The target is the Restriction system protein Mrr-like N-terminal domain-containing protein from Victivallis vadensis, and the binder is a 73-residue minibinder.

Target sequence: MSVPDYQQFMLPVLQFAEDGKLHTMSELRTYCYRKMKLSEADLAERLSSGGRTADSRIYWAKAYLIQARALESPRRGTLQITDRGRELLALKKDRLTNKDLERYQEFRDFHSPSRKSSGNKSLPDDLPETAADTANTPEEQMDSILESVNKLLAADLVKKVIEAGDKFLLLSQIL

Starting binder: MSILQGLKEVIIAMMDLPEEGKKMMKKYLPYMSRKELEELLEFAKKKLSKEKNPDYRKDLETKIKLIEEQLAQ

Backbone model:
């Protein structure tokens, strides 16, 4: 069993906030661990930043719901449901995703800047998003990019050392 | 374009999260240009000017110091 992706936390986060009270992130995390039946192994998984993968994904689910104005954060580290959050719950879905949030202009303006810059864009075919693009948080995507860059830099450095060695050996053989 | 959107979202998280935000800054600040760091510094100072909670003010002051240290190097 692995930690759910951040979109899988969207519905539990809204359900937790359904009572309309102001809640803390600590309360939200505790609820999500239990609701999603996260094992000790799941909770032990960490990002390269050192934070728990589960905590990061819960945070990003909450952050995206705020961008859709389905939640609000009256004080830092808190959350509270809005009328839009109740509308999403009223859909009676067993899962919410970014597609459900795209019904709200504030989410589209933030999350899809190419649509905003294009105005009334009407592409006949949607550009497919990869499963990795929709499953990973912004932090996870940045970590993957940085890891790829570092591997290319390390590989390029090794290649330059080998090429320098080859040129030195070749010169000594000629001269 | 999508990397710029990802960076924007990460910047917001860096300011919003206390301990994780500081760890993210230490990881990501070295990759930011001087102009981006200066913009981030102004953003952090603006948030500090509005923050009344003493613990969150201290968090922001630490983050401003991290940004300033990166700009000095």
């Amino acid at each position: 069993m692995s930690v759910p992706d951040y979109q899988q936390f969207m519905l539990p986060v809204l359900q937790f906030a359904e009572d309309g009270k102001l809640h803390t992130m600590s309360e939200l995390r505790t609820y999500c661990y239990r609701k999603m039946k996260l094992s000790e192994a799941d909770l032990a998984e960490r990002l390269s930043s050192g934070g728990r993968t589960a905590d990061s994904r819960i945070y990003w689910a909450k952050a995206y719901l705020i961008q859709a104005r389905a939640l609000e954060s009256p004080r830092r580290g808190t959350l509270q449901i809005t009328d839009r959050g109740r509308e999403l719950l009223a859909l009676k879905k067993d899962r919410l995703t970014n597609k459900d949030l795209e019904r709200y202009q504030e989410f589209r303006d933030f999350h899809s800047p190419s649509r905003k810059s294009s105005g009334n864009k009407s592409l006949p075919d949607d550009l497919p998003e990869t499963a990795a693009d929709t499953a990973n948080t912004p932090e996870e995507q940045m970590d993957s990019i940085l890891e790829s860059v570092n591997k290319l830099l390390a590989a390029d450095l090794v290649k330059k050392v080998i090429e320098a060695g080859d040129k030195f050996l070749l010169l000594s053989q000629i001269l | 374009m999508s990397i710029l959107q990802g960076l924007k979202e990460v910047i917001i998280a860096m300011m919003d999260l206390p301990e994780e935000g500081k760890k993210m800054m230490k990881k990501y600040l070295p990759y930011m240009s001087r102009k981006e760091l200066e913009e981030l510094l102004e953003f952090a100072k603006k948030k500090l000017s509005k923050e009344k909670n003493p613990d969150y003010r201290k968090d922001l002051e630490t983050k401003i110091k991290l940004i300033e240290e990166q700009l000095a190097q």

Every structure here is a computed model, and the effect of each edit is inferred from how a structure predictor scores the interface, not from a measurement.

The first variant carries P18Y, at the start of the binder's second helix. It is far inferior to the starting design by the score, so the starting design remains the parent. Pro18 lies near the target's Arg76 but makes little contact with it. With Tyr18 the model no longer settles on a reliable placement, so no new contacts can be read. A likely reason is size: Tyr is much bulkier than Pro and may not fit this close to the target.

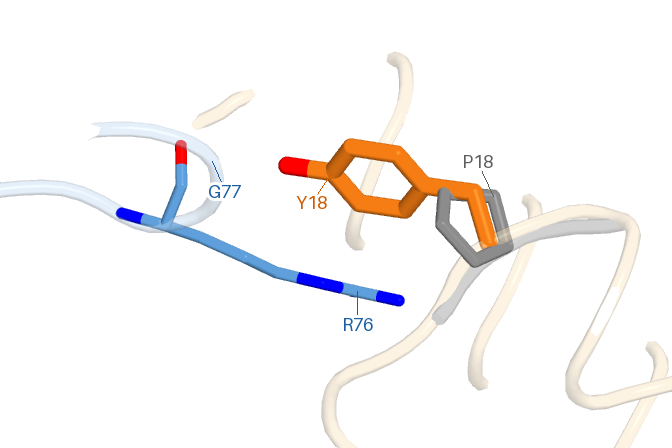
P18Y beside the target's Arg76 and Gly77, with the old side chain gray, the new one orange and the target's residues blue. Throughout, dashed lines are the polar contacts of just the one model drawn; the text goes by what most predictions agree on, which may be fewer bonds.

The next variant is D59H, in the binder's fourth helix. It underperforms the parent in silico, and Asp59 stays. In the parent, Asp59 forms a salt bridge with the target's Arg76; His59 finds no steady partner. The binder shifts, and its Glu51 picks up a salt bridge to Arg76, but the one between binder Asp16 and target Lys62 disappears. The loss probably reflects charge, since His lacks the firm negative charge that suits Arg.

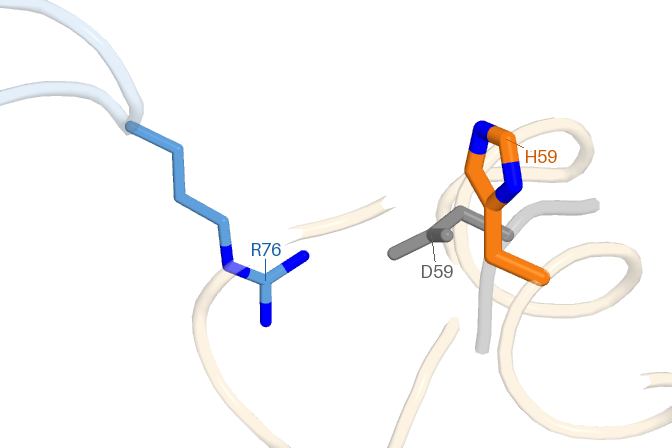
D59H beside the target's Arg76.

Three edits come together in L7Y + D16N + D59K. Predicted affinity falls by a large margin, and none of the three is kept. Leu7, in the first helix, only grazes the target's Met142. Asp16, in the loop that follows, bonds to the target's Tyr59, bridges to Lys62 and uses its backbone to reach Arg76. Asp59 again pairs with Arg76. The variant has no dependable pose, so its contacts are unknown. Two acids that face basic target residues are lost at once, which plausibly hurts, though the trial cannot divide the blame.

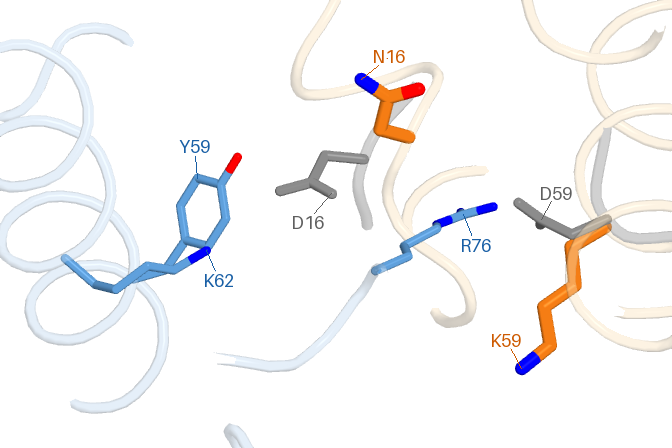
D16N and D59K, laid onto the earlier design's pose, near the target's Tyr59, Lys62 and Arg76.

D16E + L17I changes two neighbors in the same loop. The pair is predicted to be deleterious, and the parent is unchanged. Asp16 loses its whole set of contacts with Tyr59, Lys62 and Arg76: Glu16, one carbon longer, merely brushes the target's Gln67. Ile17 does better than Leu17 on contacts alone, touching Tyr59, Trp60 and Ala63 where Leu17 touches only Tyr59. The binder also sits differently. Perhaps the added nonpolar contact does not repay the lost polar ones, but the edits are not separated.

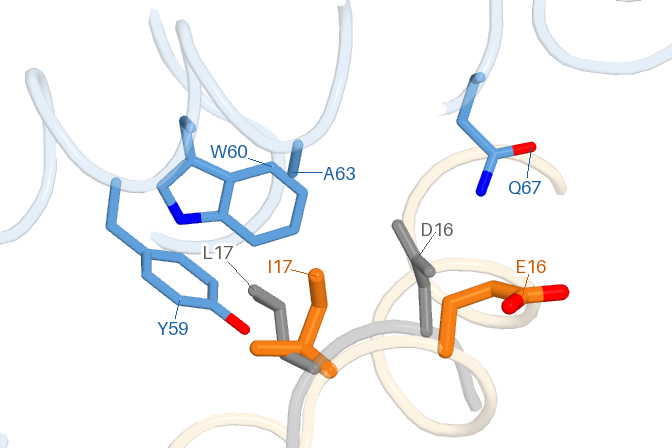
D16E and L17I, with the old binder laid onto the new pose, near the target's Tyr59, Trp60, Ala63 and Gln67.

The following variant is L17W + K23Y. It is inferior by the score, and both original residues remain. Leu17 rests on the target's Tyr59, while Lys23, in the second helix, lies against Ser49. Neither replacement can be placed with any certainty. Trp is much larger than Leu, so crowding is possible, but the contacts do not establish a cause.

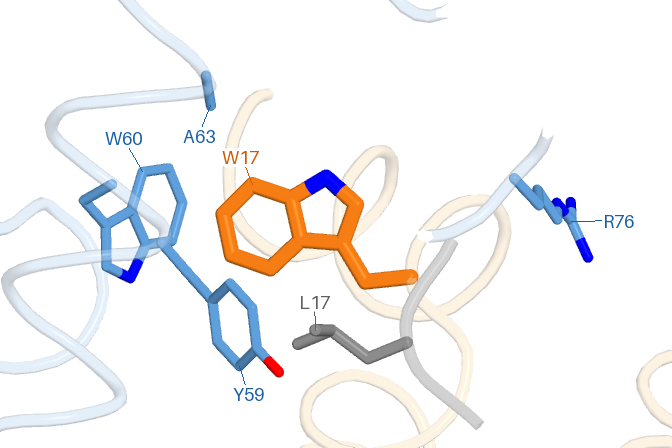
L17W near the target's Tyr59, Trp60, Ala63 and Arg76.

Q5K + I12L alters two positions on the first helix. The variant is predicted to be neutral, so neither edit is carried forward. The side chain of Gln5 hydrogen-bonds to the backbone of the target's Phe110, and Lys5 holds no steady contact in its place. Ile12 scarcely meets Phe110, whereas Leu12 lies firmly against it. A polar contact lost and a nonpolar one gained may roughly cancel.

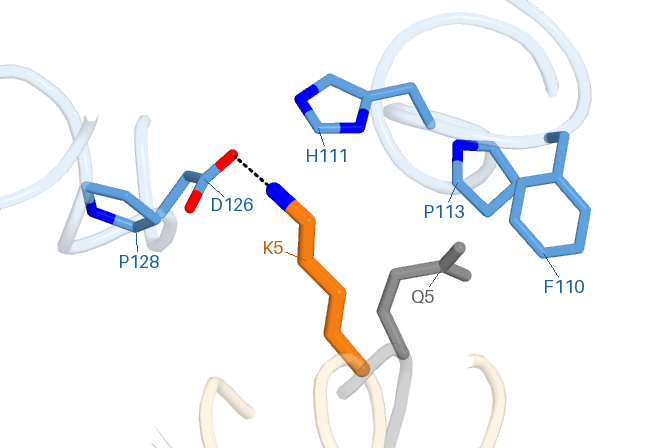
Q5K near the target's Phe110, His111, Pro113, Asp126 and Pro128.

L60R is a single edit in the fourth helix. The score puts it below the parent, and Leu60 stays. Leu60 just touches the target's Arg76. The placement of Arg60 is uncertain, but a second positive charge beside Arg76 would be expected to repel it, which fits the predicted loss.

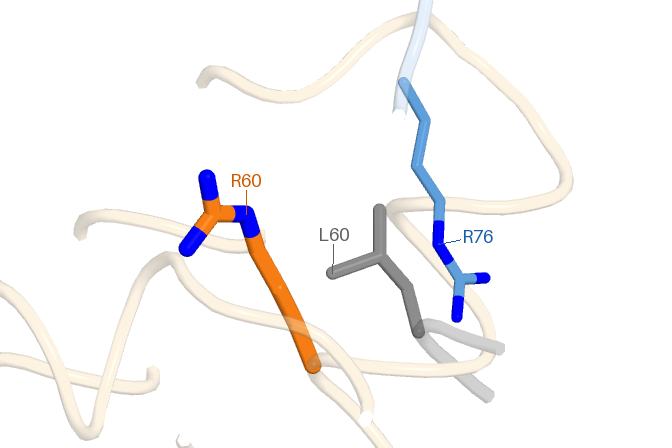
L60R beside the target's Arg76.

Another single edit, E9M, falls in the middle of the first helix. It outperforms the parent in silico by a large margin and becomes the new parent, so Met9 is carried forward. Glu9 hydrogen-bonds to the target's Tyr64 and also lies against Trp60, Phe110 and Pro138. Met9 gives up that bond and keeps contact with Trp60 and Phe110. The binder shifts, bringing its Met1 onto Phe110 and its Val10 onto the target's Glu139, though binder Glu20 now sits near the like-charged Asp55 of the target. The gain probably comes from replacing a charged side chain with a nonpolar one in largely nonpolar surroundings.

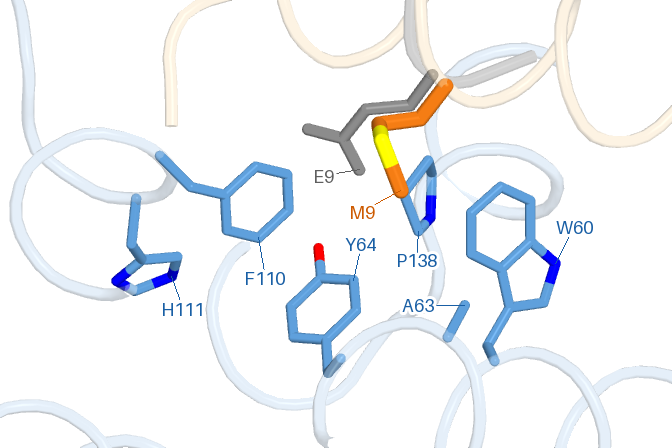
E9M near the target's Trp60, Ala63, Tyr64, Phe110, His111 and Pro138.

On this Met9 parent, Q5I + D59N is tried. It is far inferior by the score, and neither edit is kept. Gln5 now touches the target's Phe110 only lightly, while Asp59 still has its salt bridge with Arg76. The variant's pose is unreliable. Asn is neutral and cannot replace that salt bridge, a plausible part of the loss, but the contribution of Ile5 is unknown.

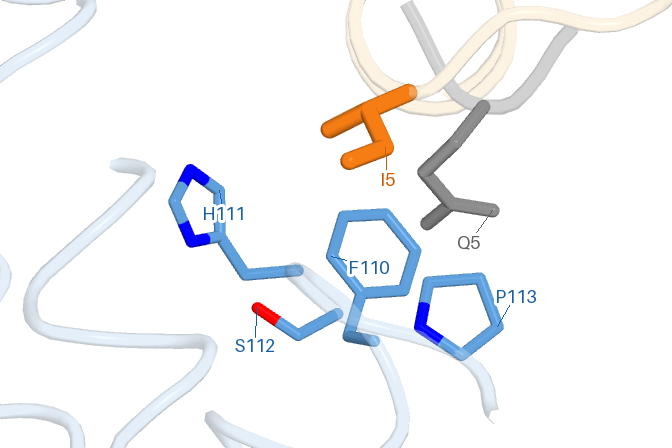
Q5I near the target's Phe110, His111, Ser112 and Pro113.

Q5G tests position 5 alone. Predicted affinity falls sharply, and Gln5 remains. Gly5 still comes near the target's Phe110, and near Pro113 as well, so the local contacts explain little. Farther away, binder Val10 leaves Glu139 and Met142, and Asp16 loses its salt bridge with Lys62. Gly makes helices more flexible, which may be why the damage spreads beyond its own position.

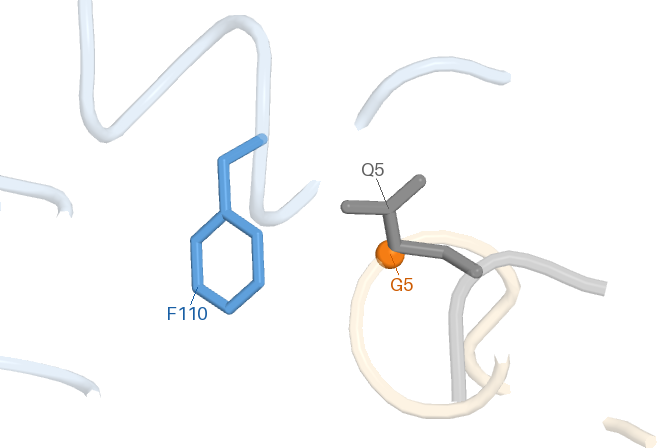
Q5G beside the target's Phe110.

I3L + K23E joins an edit near the start of the first helix to one in the second. The variant is predicted to be deleterious, and the parent stands. Ile3 lies on the target's Leu127; Leu3 lies on Ile145 instead. Lys23 sits over Gly50 and close to the like-charged Arg46, yet Glu23 contacts Ser49 rather than pairing with that Arg. Binder Val10 and Tyr28 both lose contact with the target's Glu139, and Lys27 leaves Ser49. Those losses fit the lower score, but which edit causes them is unclear.

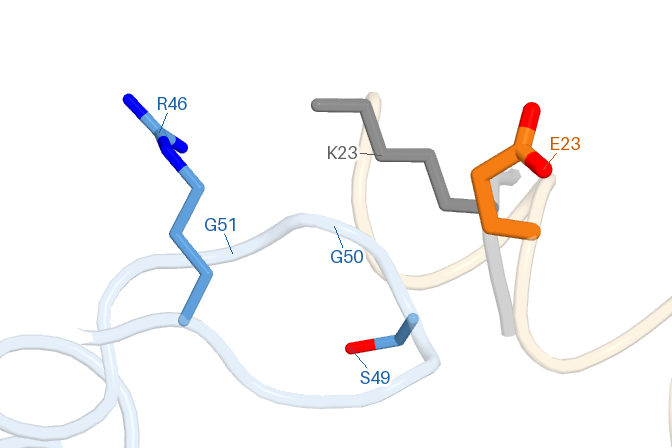
K23E near the target's Arg46, Ser49, Gly50 and Gly51.

L17A + Y28D + L60V spans the loop, the second helix and the fourth. It underperforms the parent by a wide margin in silico, and all three edits are dropped. Leu17 covers the target's Tyr59, Tyr28 lies against Glu139, Met142 and Leu146, and Leu60 touches Arg76 slightly. No trustworthy pose emerges. Y28D removes a large aromatic ring and puts a negative charge near Glu139, which could well be costly, but its share is not isolated.

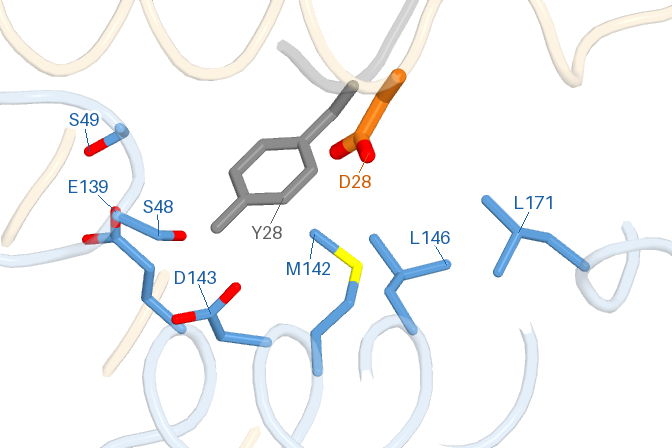
Y28D, laid onto the earlier design's pose, near the target's Ser48, Ser49, Glu139, Met142, Asp143, Leu146 and Leu171.

L4F + M14F + M15Q changes one residue in the first helix and two in the loop after it. The variant is superior by the score and becomes the parent, with all three edits carried forward. Position 4 has no steady target contact before or after. Met14 has none either, but Phe14 lies against the target's Tyr59 and Trp60. Gln15 keeps the backbone hydrogen bond to Arg76 that Met15 made. The binder shifts, and its Val10 gives up Pro138 and Glu139. The new aromatic contact is the likeliest source of the gain, though this trial alone cannot prove it.

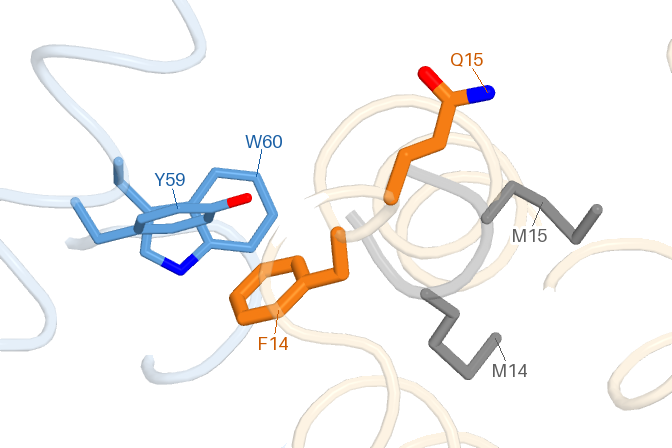
M14F and M15Q, with the old binder laid onto the new pose, near the target's Tyr59 and Trp60.

F14A + M24S removes bulk from the loop and the second helix. It is inferior by the score, so Phe14 and Met24 stay. Ala14 loses the contact with Trp60 and meets Tyr59 through a backbone hydrogen bond. Ser24 hardly reaches the target's Glu139, which Met24 covers. Binder Tyr56 gains hydrogen bonds at the target's Ser73, but they do not rescue the prediction. Lost nonpolar surface is a reasonable explanation, with the two edits still entangled.

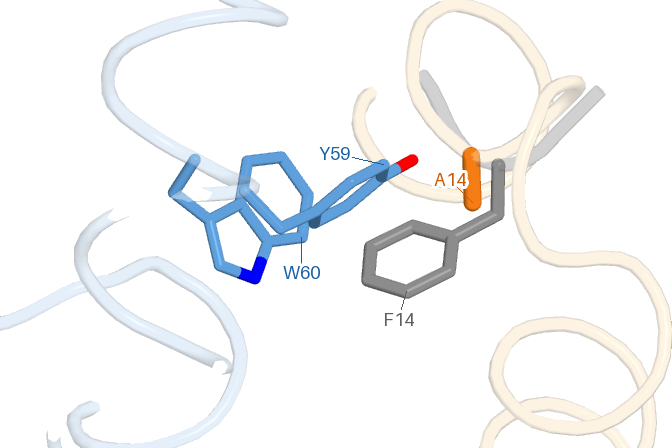
F14A near the target's Tyr59 and Trp60.

D16P + K27R + Y56F combines edits in the loop, second helix and fourth helix. The predicted loss is large, and none is retained. Asp16 has a salt bridge with the target's Lys62 and a hydrogen bond to Ser73; Pro16 has neither. Arg27 preserves Lys27's bond to Ser48 and salt bridge with Asp143, and adds contact with Ser49. Phe56, like Tyr56, only skims Ser73. The clearest loss is at position 16, where Pro cannot supply the negative charge, but the edits are not tested apart.

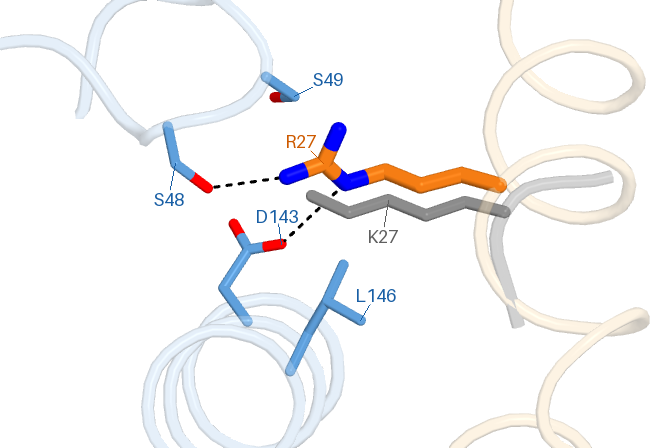
K27R near the target's Ser48, Ser49, Asp143 and Leu146.

F14A now appears alone. It is predicted to be deleterious, and Phe14 remains in the parent. Ala14 only just meets the target's Tyr59 and no longer reaches Trp60. Binder Tyr28 gains contact with Asp143, without making up the difference. Because nothing else changes, this variant ties the predicted benefit of Phe14 to the residue itself, most simply through its large aromatic surface.

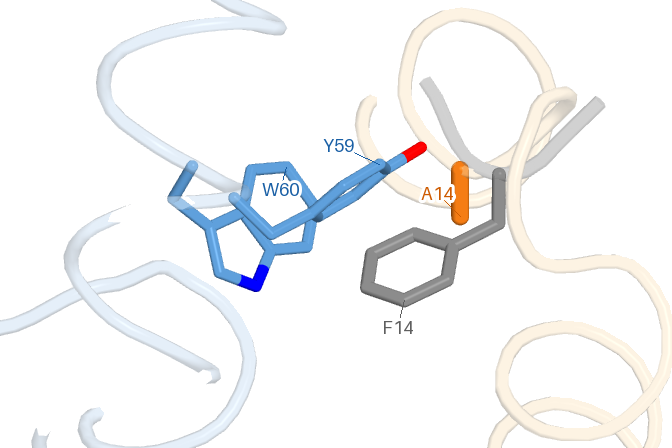
F14A, as a single edit, near the target's Tyr59 and Trp60.

V10P + D55T affects the first and fourth helices. Predicted affinity falls steeply, and the parent is unchanged. Val10 touches the target's Trp60, and the backbone of Asp55 hydrogen-bonds to Arg76. The variant's pose cannot be trusted. Pro disrupts the middle of a helix, so V10P may disturb the binder's own fold, but the effect of D55T is not separated.

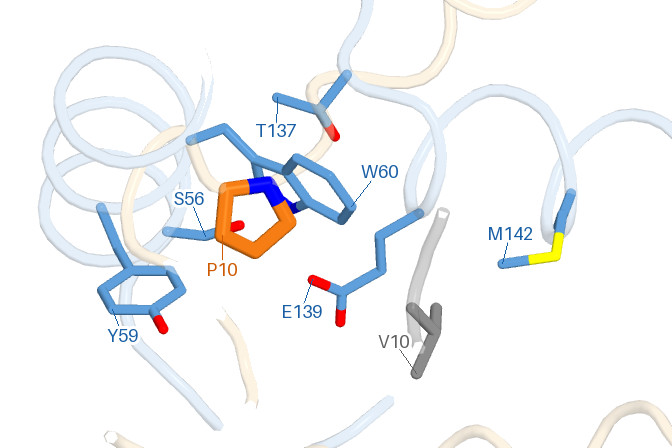
V10P, laid onto the earlier design's pose, near the target's Ser56, Tyr59, Trp60, Thr137, Glu139 and Met142.

I12L + K47Q revisits position 12 and adds an edit in the third helix. The pair is predicted to be beneficial and becomes the parent, with both edits carried forward. Leu12 stays on the target's Phe110 and gains a backbone hydrogen bond to Gln67. Position 47 has no steady target contact in either form. Asp16 moves from Arg76 onto Ser73 and forms a backbone bond with Gly77, while Leu17 reaches Met25. These gains fit the better score, but the contacts do not show how much K47Q contributes.

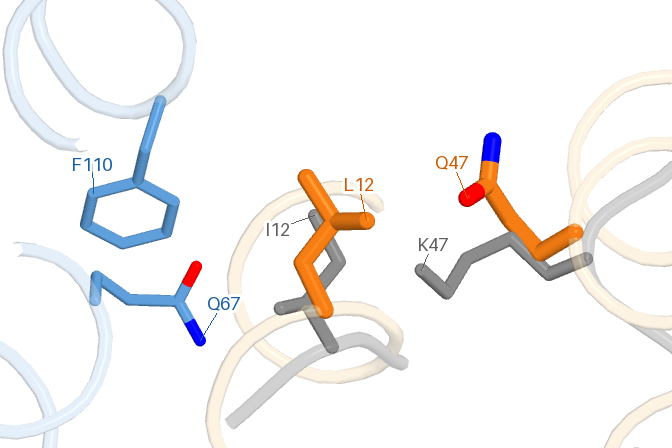
I12L and K47Q near the target's Gln67 and Phe110.

This variant is the overall best, far superior to the starting design by the score. It combines L4F, E9M, I12L, M14F, M15Q and K47Q.

Final binder: MSIFQGLKMVILAFQDLPEEGKKMMKKYLPYMSRKELEELLEFAKKQLSKEKNPDYRKDLETKIKLIEEQLAQ

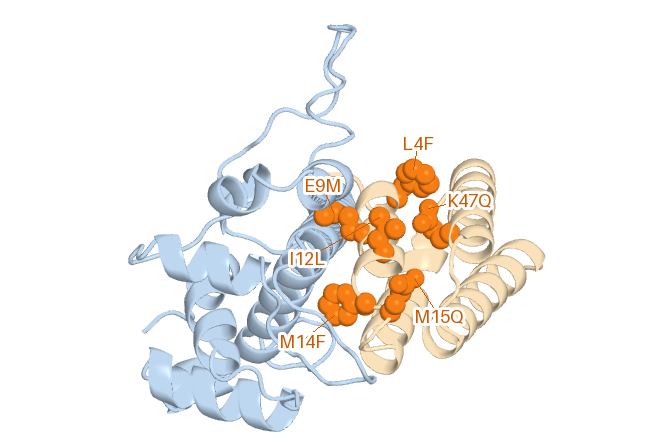
The whole final complex, with the target pale blue, the binder pale orange and the side chains that differ from the start shown as orange spheres.

The predictions favor a nonpolar first helix against the target's Trp60, Phe110 and Pro138. Met9 has the strongest support, as a single edit with a large predicted gain over Glu. Leu12 suits Phe110, but its value is less certain: it is neutral alongside Q5K and beneficial alongside K47Q. In the loop, a large aromatic at position 14 is favored against Tyr59 and Trp60, and reverting it to Ala costs predicted affinity even as a lone edit.

Around the target's basic residues, the binder does best with acids. Asp16 faces Lys62, and Asn, Glu and Pro there all appear in losing variants, though always with other edits. Asp59 pairs with Arg76 in the starting design, and His alone is worse; that salt bridge is absent from the final interface, so its role there is less clear. Added positive charge near Arg76 is best avoided, as L60R suggests.

On the second helix, Lys27 bridges to Asp143 and Tyr28 lies among Glu139, Met142 and Leu146. Keeping a basic residue and an aromatic there is sensible, but neither is tested alone. Pro18 should not become Tyr, and position 5 should not become Gly. Pro within the first helix is also a poor prospect, though V10P is tried only with D55T.